Biochemist: The target is a T9SS type A sorting domain-containing protein from Aquiflexum lacus.

Target sequence: REITMYRELPPGEILIYPNPGREESNILVQLSGPGKVEIRIFDATGRLVYEEKEKQEGSFVRNLDLRGLSAGMYQVIVNSGNEVMTGRLVKEE

Starting nanobody, numbered sequentially along the chain: QVQLVESGGGLVRTGGSLRLSCAASGSGSDILLAKWYRQAPGLQREWIATITIFGLTSYASSVEGRFTGSRENEETVYLYLNNLEPEDTAVYYCEVAILETFKKYWGQGTQVTVSS

Computed backbone of the complex, before any changes:
Amino acid sequence: REITMYRELPPGEILIYPNPGREESNILVQLSGPGKVEIRIFDATGRLVYEEKEKQEGSFVRNLDLRGLSAGMYQVIVNSGNEVMTGRLVKEE
Amino acid sequence: QVQLVESGGGLVRTGGSLRLSCAASGSGSDILLAKWYRQAPGLQREWIATITIFGLTSYASSVEGRFTGSRENEETVYLYLNNLEPEDTAVYYCEVAILETFKKYWGQGTQVTVSS
């Protein structure tokens, strides 16, 4: 297997996979250190449809349950104090 | 199926150094994110370091400046332990999330013992 560079992630973006997702998706959030983290997800109309606050030990992977969400576009916003990261999630039926 | 093997532990004197290795093997075993933990007898498991596929590292305050995490390649990460103290004696574990699936796996641990 060749050593291949992984896909570059623009600054301030999170990696979301699978995207589009159906029943679930996952995020990778890169953080410079430990701290309290708030994850919020908004639908296309700007309505908050998911929120959690957790203490995280630096960067983390989080599984998202999409089964309660309508198909469409969502904005994922992660706030860890001085760091704000975002990503666009598409849910499919 | 992915398997993780930690290695590189051993007995060292205070002030010594070790290099721990966490190697993933199996189909689709590229590491997206690795976390190192340690657990001393009678204590709770403690997070010590995180390394992402994009090269970002972070450390618990108890080891920052002494321990350095790095990636060797897509399937292997290292944790360099420097200036070891008896309080660093523990079993060290890695947990990895795999790039292709985001599924998490734990290794069985490697013992580090620091003598005075």

Structural biologist: Every structure and binding effect here is computed rather than measured.

Biochemist: Would ordering F102A give me a better binder than the starting design?

Structural biologist: Yes, it is predicted to be better, and it becomes the current lead. In the binder's CDR3, Phe102 lies against the target's Tyr17, Asn26 and Val61, while alanine keeps only Asn26. The binder's Glu74 loses contact with target Tyr6, but its Leu99 gains a backbone hydrogen bond to Tyr17. Removing the ring may let the loop settle closer.

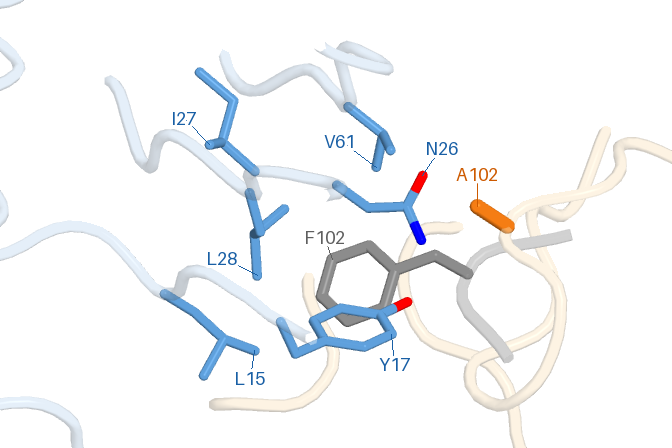
F102A near target Tyr17, Asn26 and Val61, with the old side chain gray, the new one orange and target residues blue. These views use one predicted model apiece and draw its polar contacts as dashes; the text counts only contacts that most of the models share.

Biochemist: Does I53V damage the interface?

Structural biologist: Yes, predicted binding suffers badly. Ile53, in the binder's CDR2, only grazes target Leu28 in the current lead, yet with valine no reliable bound arrangement emerges. That faint contact doesn't explain so large an effect from removing one carbon.

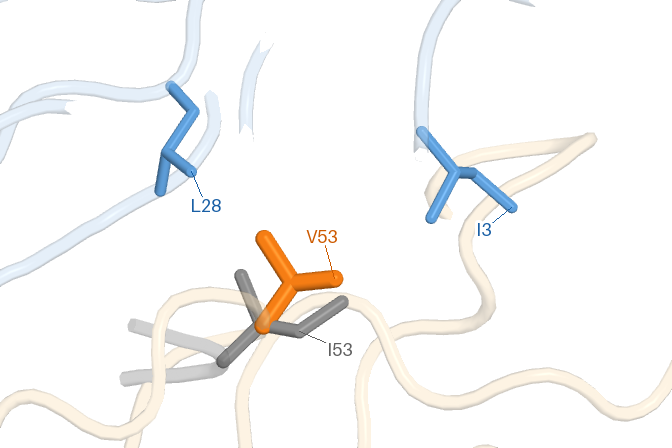
I53V with target Ile3 and Leu28.

Biochemist: Rate L99F as positive, negative or null for affinity.

Structural biologist: Null, by prediction, so the lead stays. The binder's Leu99 touches target Ile3 and Tyr17, with its backbone bonded to Tyr17. Phenylalanine preserves all this and reaches Tyr6, while the binder's Asp30 and Ile53 pick up Ile3. There seems to be room for a ring, but no reward for it.

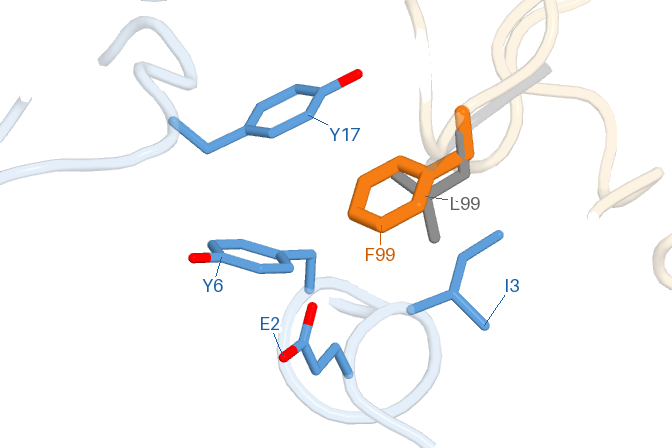
L99F with target Ile3, Tyr6 and Tyr17.

Biochemist: True or false: relative to the current lead, L56K would favor binding.

Structural biologist: True in the predictions, and it joins F102A in the lead. Like leucine, lysine at this CDR2 position rests on target Gln30 and Leu31. Elsewhere, the binder's Asp30 gains a hydrogen bond to target Tyr6, and Glu74 touches that ring again. Lysine's carbon chain can pack while its charged tip stays in water, which may suit a partly exposed site.

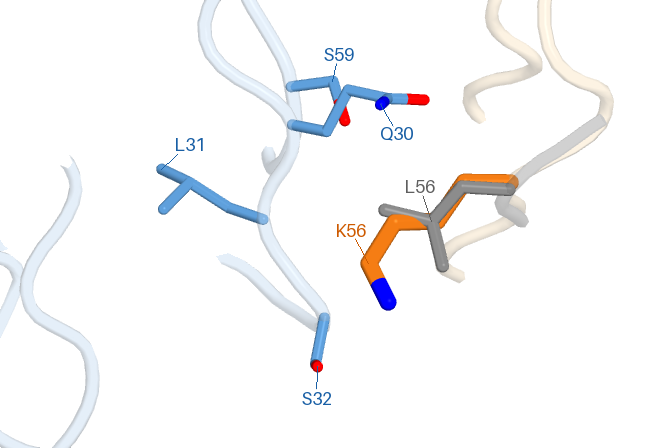
L56K with target Gln30, Leu31 and Ser32.

Biochemist: Would T57D give me a better binder than I have now?

Structural biologist: No, a far worse one is predicted. The binder's Thr57 just brushes target Leu31 and Ser32, and aspartate makes no lasting contact. The binder's Lys35 gains bonds to the backbone of target Glu57 and Ser59, but Asp30, Leu32 and Leu33 part from target Tyr6, Tyr17 and Ser59, respectively. The substitution may disturb CDR2 and shift how the whole binder sits.

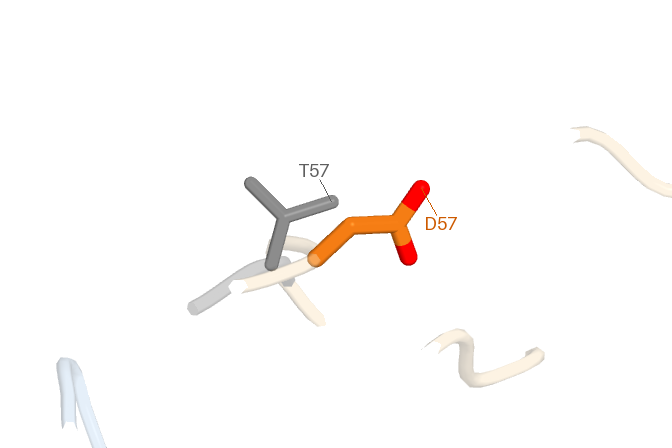
T57D, with no target residue near enough to be drawn.

Biochemist: Can you tell me whether S58H harms the interface?

Structural biologist: It does, and heavily, in the predictions. The binder's Ser58 touches only target Ser32. Histidine spreads over Leu31, Ser32, Gly58 and Ser59, hydrogen bonding to Ser59 and the Leu31 backbone. However, the binder's Asp30, Leu32 and Lys56 lose their respective contacts with target Tyr6, Tyr17 and Gln30. The ring may win its local contacts by levering the rest out of place.

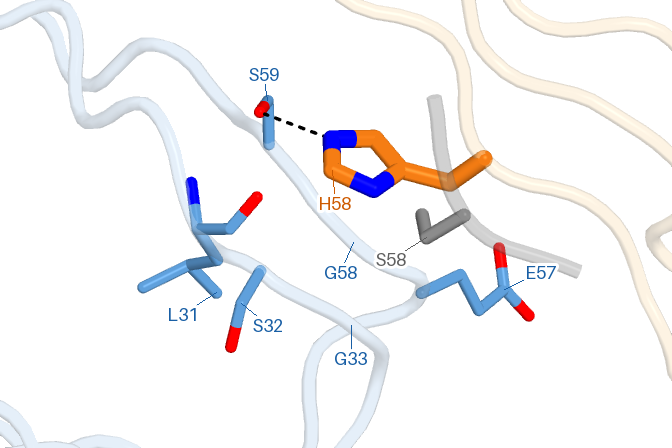
S58H with target Leu31, Ser32, Gly58 and Ser59.

Biochemist: Is I53M positive, negative or null for affinity?

Structural biologist: Null, most likely, and it isn't kept. In the current lead the binder's Ile53 lies against target Tyr6, and methionine does the same. The binder's Asp30 and Glu74 let go of Tyr6 at no evident cost. Taken with the valine result, this suggests the position needs a hydrophobic side chain with enough reach.

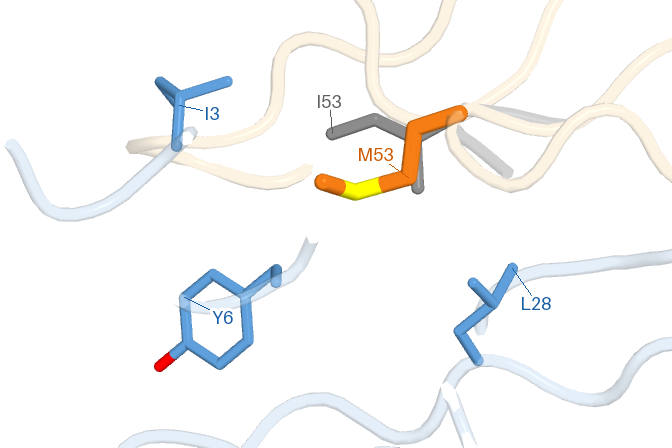
I53M with target Ile3, Tyr6 and Leu28.

Biochemist: True or false: L32I would favor binding over the current lead.

Structural biologist: False; it is predicted to weaken binding. Leu32, in the binder's CDR1, sits on a hydrophobic patch formed by target Tyr17, Leu28 and Val61, and isoleucine touches the same residues. Asp30 and Glu74 lose target Tyr6, but that also happens with I53M, so the contacts don't settle the cause. Branching next to the backbone may fit less comfortably.

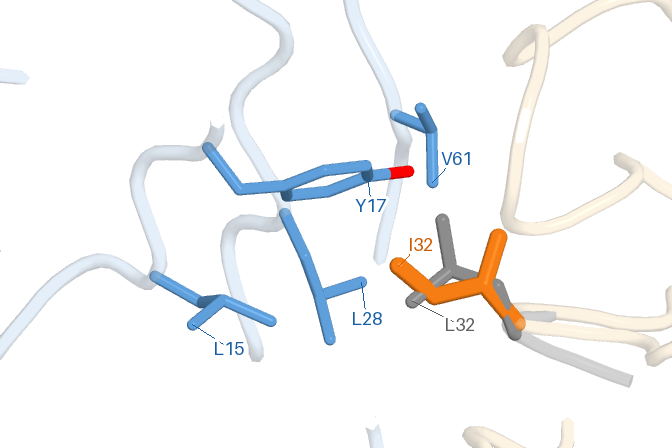
L32I with target Tyr17, Leu28 and Val61.

Biochemist: Would ordering S58G get me a better binder?

Structural biologist: No, an equivalent one is expected, so serine stays. The binder's contact with target Ser32 fades to a light touch on Leu31 and Ser32, and nothing else changes. Serine's side chain apparently contributes little, and given the histidine result, staying small seems to be what counts.

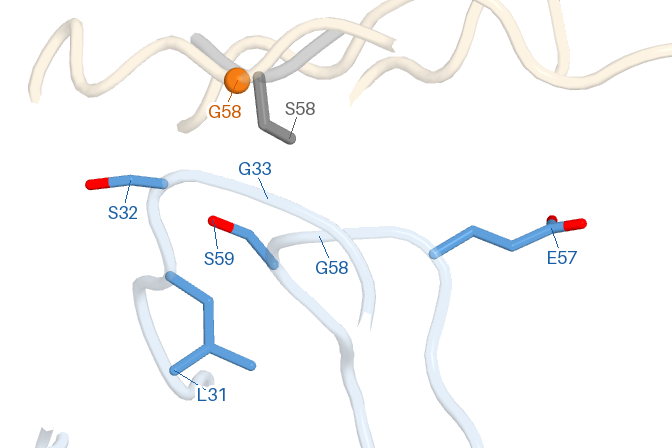
S58G with target Leu31 and Ser32.

Biochemist: Does K56E hurt the interface?

Structural biologist: Yes, predicted binding suffers. The binder's Lys56 covers target Gln30 and Leu31, whereas glutamate holds only Gln30. Lys35 gains bonds to the backbone of target Glu57 and Ser59, while Asp30 and Glu74 lose target Tyr6. Glutamate offers less hydrocarbon for packing, which may matter. So may the reversed charge, though lysine shows no salt bridge here.

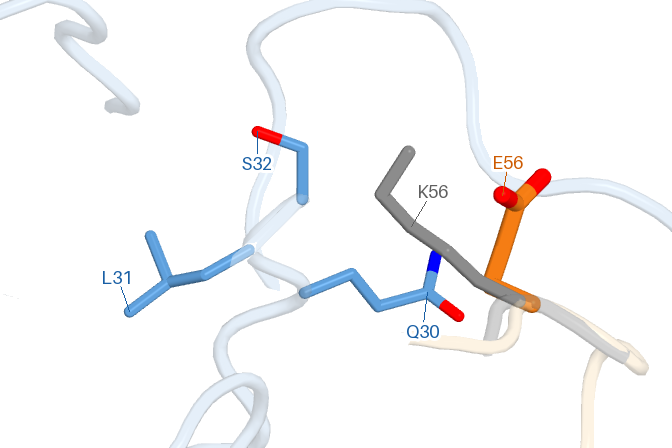
K56E with target Gln30, Leu31 and Ser32.

Biochemist: How do you rate F54D for affinity: positive, negative or null?

Structural biologist: Strongly negative, by prediction. Phe54, in the binder's CDR2, nestles among target Tyr6, Arg7, Glu8, Leu9, Leu15, Leu28 and Gln30. With aspartate, no dependable complex is modelled. A short, charged side chain would probably leave that largely hydrophobic pocket unfilled and be costly to bury.

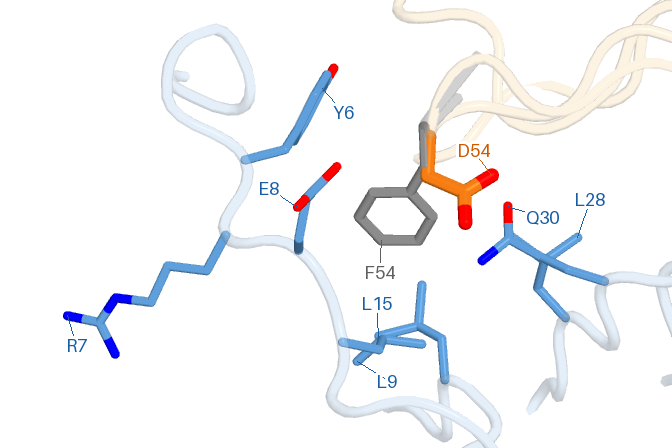
F54D laid onto the earlier design's pose, with target Tyr6, Leu9, Leu15, Leu28 and Gln30.

Biochemist: True or false: D30Y would improve on the current lead.

Structural biologist: False; modelled binding is far worse. Asp30, in the binder's CDR1, hydrogen bonds to target Tyr6, and tyrosine gives that up to lean on Ile3. The binder's Glu74 also loses Tyr6, and Ala102 loses target Asn26. Since I53M sheds the same hydrogen bond harmlessly, the likelier trouble is a bulky ring displacing the binder.

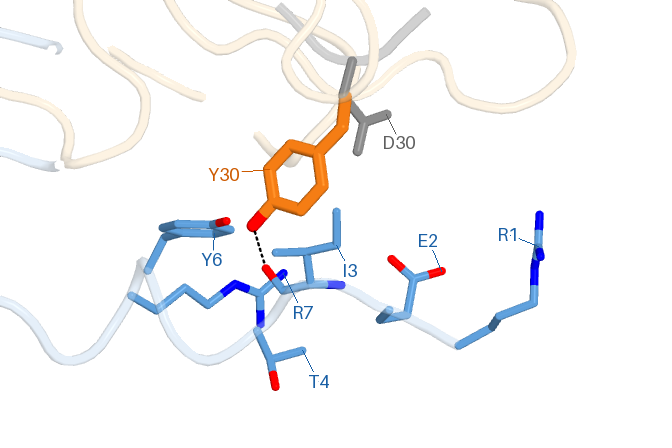
D30Y with target Arg1, Ile3 and Tyr6.

Biochemist: Would L32W be a better binder than what I have?

Structural biologist: No, it is predicted to be much worse. The binder's Leu32 fits against target Tyr17, Leu28 and Val61, but tryptophan yields no trustworthy placement on the target. The indole is probably too large. As even isoleucine falls short, this patch appears to select for shape as well as hydrophobicity.

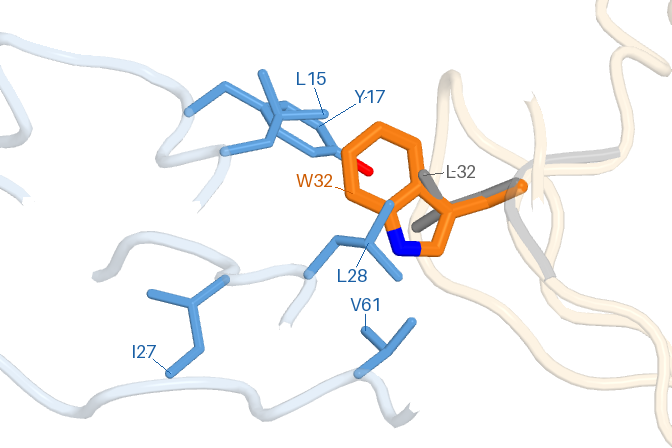
L32W laid onto the earlier design's pose, with target Tyr17, Leu28 and Val61.

Biochemist: Would F54L damage the interface?

Structural biologist: Yes, binding likely suffers. Of the whole pocket around the binder's Phe54, leucine keeps only target Gln30, and the binder's Asp30 and Glu74 come away from Tyr6. Leucine is hydrophobic, but it seems to lack the length and flat face needed to reach target Leu9, Leu15 and Leu28.

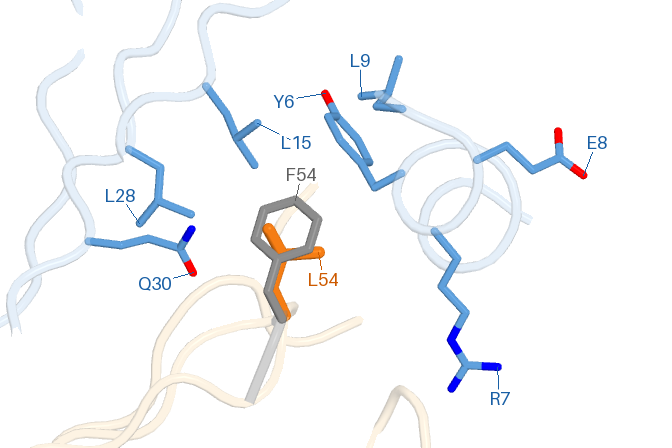
F54L with target Leu9, Leu15, Leu28 and Gln30.

Biochemist: Rate F54V for affinity: positive, negative or null.

Structural biologist: Negative, and the predicted loss is large. Where the binder's phenylalanine fills the pocket, valine merely skims target Tyr6, Leu9 and Gln30. Asp30 and Glu74 again lose target Tyr6. The steeper drop than with leucine suggests that the volume filled matters.

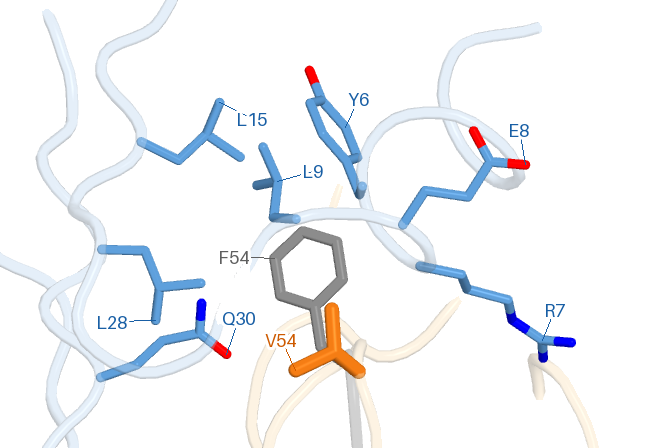
F54V with target Tyr6, Leu9 and Gln30.

Biochemist: True or false: compared with the current lead, T52L would favor binding.

Structural biologist: False; it is expected to disfavor binding sharply. Thr52, in the binder's CDR2, touches target Leu28 and Gln30 and hydrogen bonds to Gln30. Leucine keeps the packing and adds Ser59, but cannot make that bond. Despite gains elsewhere, including a Lys56 backbone bond to target Gln30, the binder's Leu32, Leu33 and Phe54 lose target Tyr17, Ser59 and Leu15, respectively. Extra bulk may be unseating these hydrophobic neighbors.

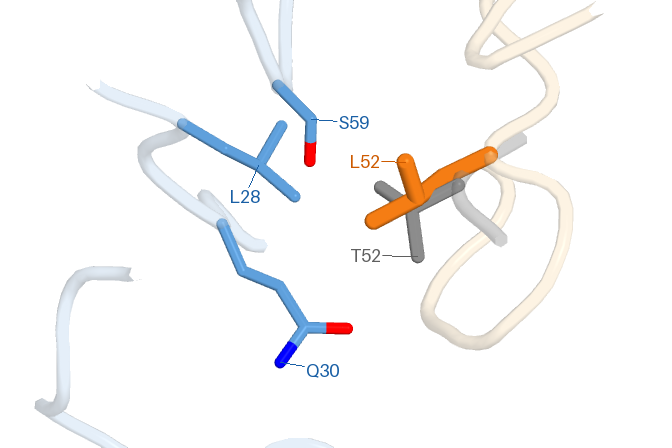
T52L with target Leu28, Gln30 and Ser59.

Biochemist: Would ordering F54S give me a better binder?

Structural biologist: No, a much poorer one is predicted. Serine hydrogen bonds to target Gln30 but gives up all the packing of the binder's Phe54, and Asp30 and Glu74 lose target Tyr6. A polar bond at the rim apparently cannot pay for an empty pocket.

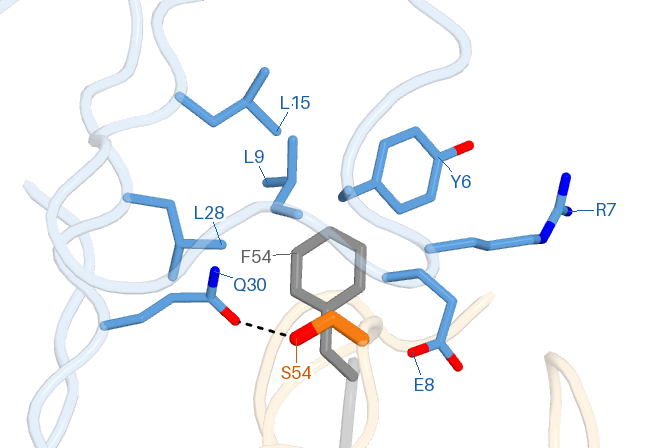
F54S with target Tyr6, Leu9, Leu28 and Gln30.

Biochemist: Can you tell me whether T52N harms the interface?

Structural biologist: Yes, predicted binding suffers, though less than with leucine. Asparagine retains Thr52's contact with target Leu28 and its hydrogen bond to Gln30, and adds a bond to Ser59. Yet it no longer packs against Gln30, and the binder's Leu32 again loses target Tyr17. The site seems to prefer a side chain that is both polar and as compact as threonine.

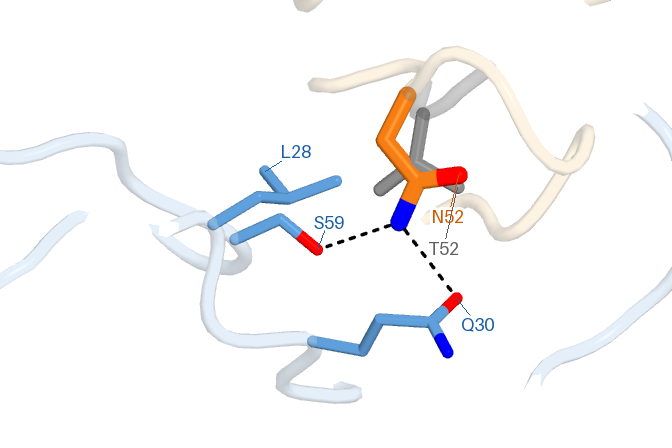
T52N with target Leu28, Gln30 and Ser59.

Biochemist: Which design comes out best overall?

Structural biologist: The one carrying F102A and L56K. It is predicted to bind far better than the starting nanobody, though confidence in its modelled interface is only moderate.

Its sequence is: QVQLVESGGGLVRTGGSLRLSCAASGSGSDILLAKWYRQAPGLQREWIATITIFGKTSYASSVEGRFTGSRENEETVYLYLNNLEPEDTAVYYCEVAILETAKKYWGQGTQVTVSS

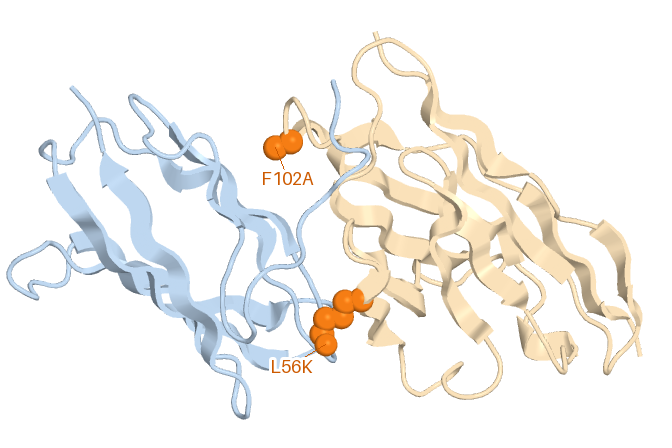
The final complex, with the target pale blue, the binder pale orange and the side chains that differ from the start as orange spheres.

Biochemist: What does this target want from a binder?

Structural biologist: The predictions favor an interface built on CDR2 and CDR1. Binder position 54 needs a large hydrophobic side chain, phenylalanine being the best tried, in the pocket lined by target Tyr6, Leu9, Leu15 and Leu28. Position 32 prefers leucine against target Tyr17, Leu28 and Val61, position 52 threonine bonded to target Gln30, and position 53 isoleucine or methionine beside target Tyr6.

Around that core, they favor aspartate at binder position 30, threonine at 57, lysine at 56, and small residues at 58 and 102, while 99 accepts leucine or phenylalanine. The binder's Leu33, Tyr37, Trp47 and Thr50 hold the target stretch from Glu57 to Val61, but no variant tests them.

The predictions disfavor shrinking 53 or 54, adding bulk at 30, 32, 52 or 58, and placing acidic residues at 54, 56 or 57. Extra contacts alone are a poor guide, because the variants that add them at the expense of existing packing can come out worse.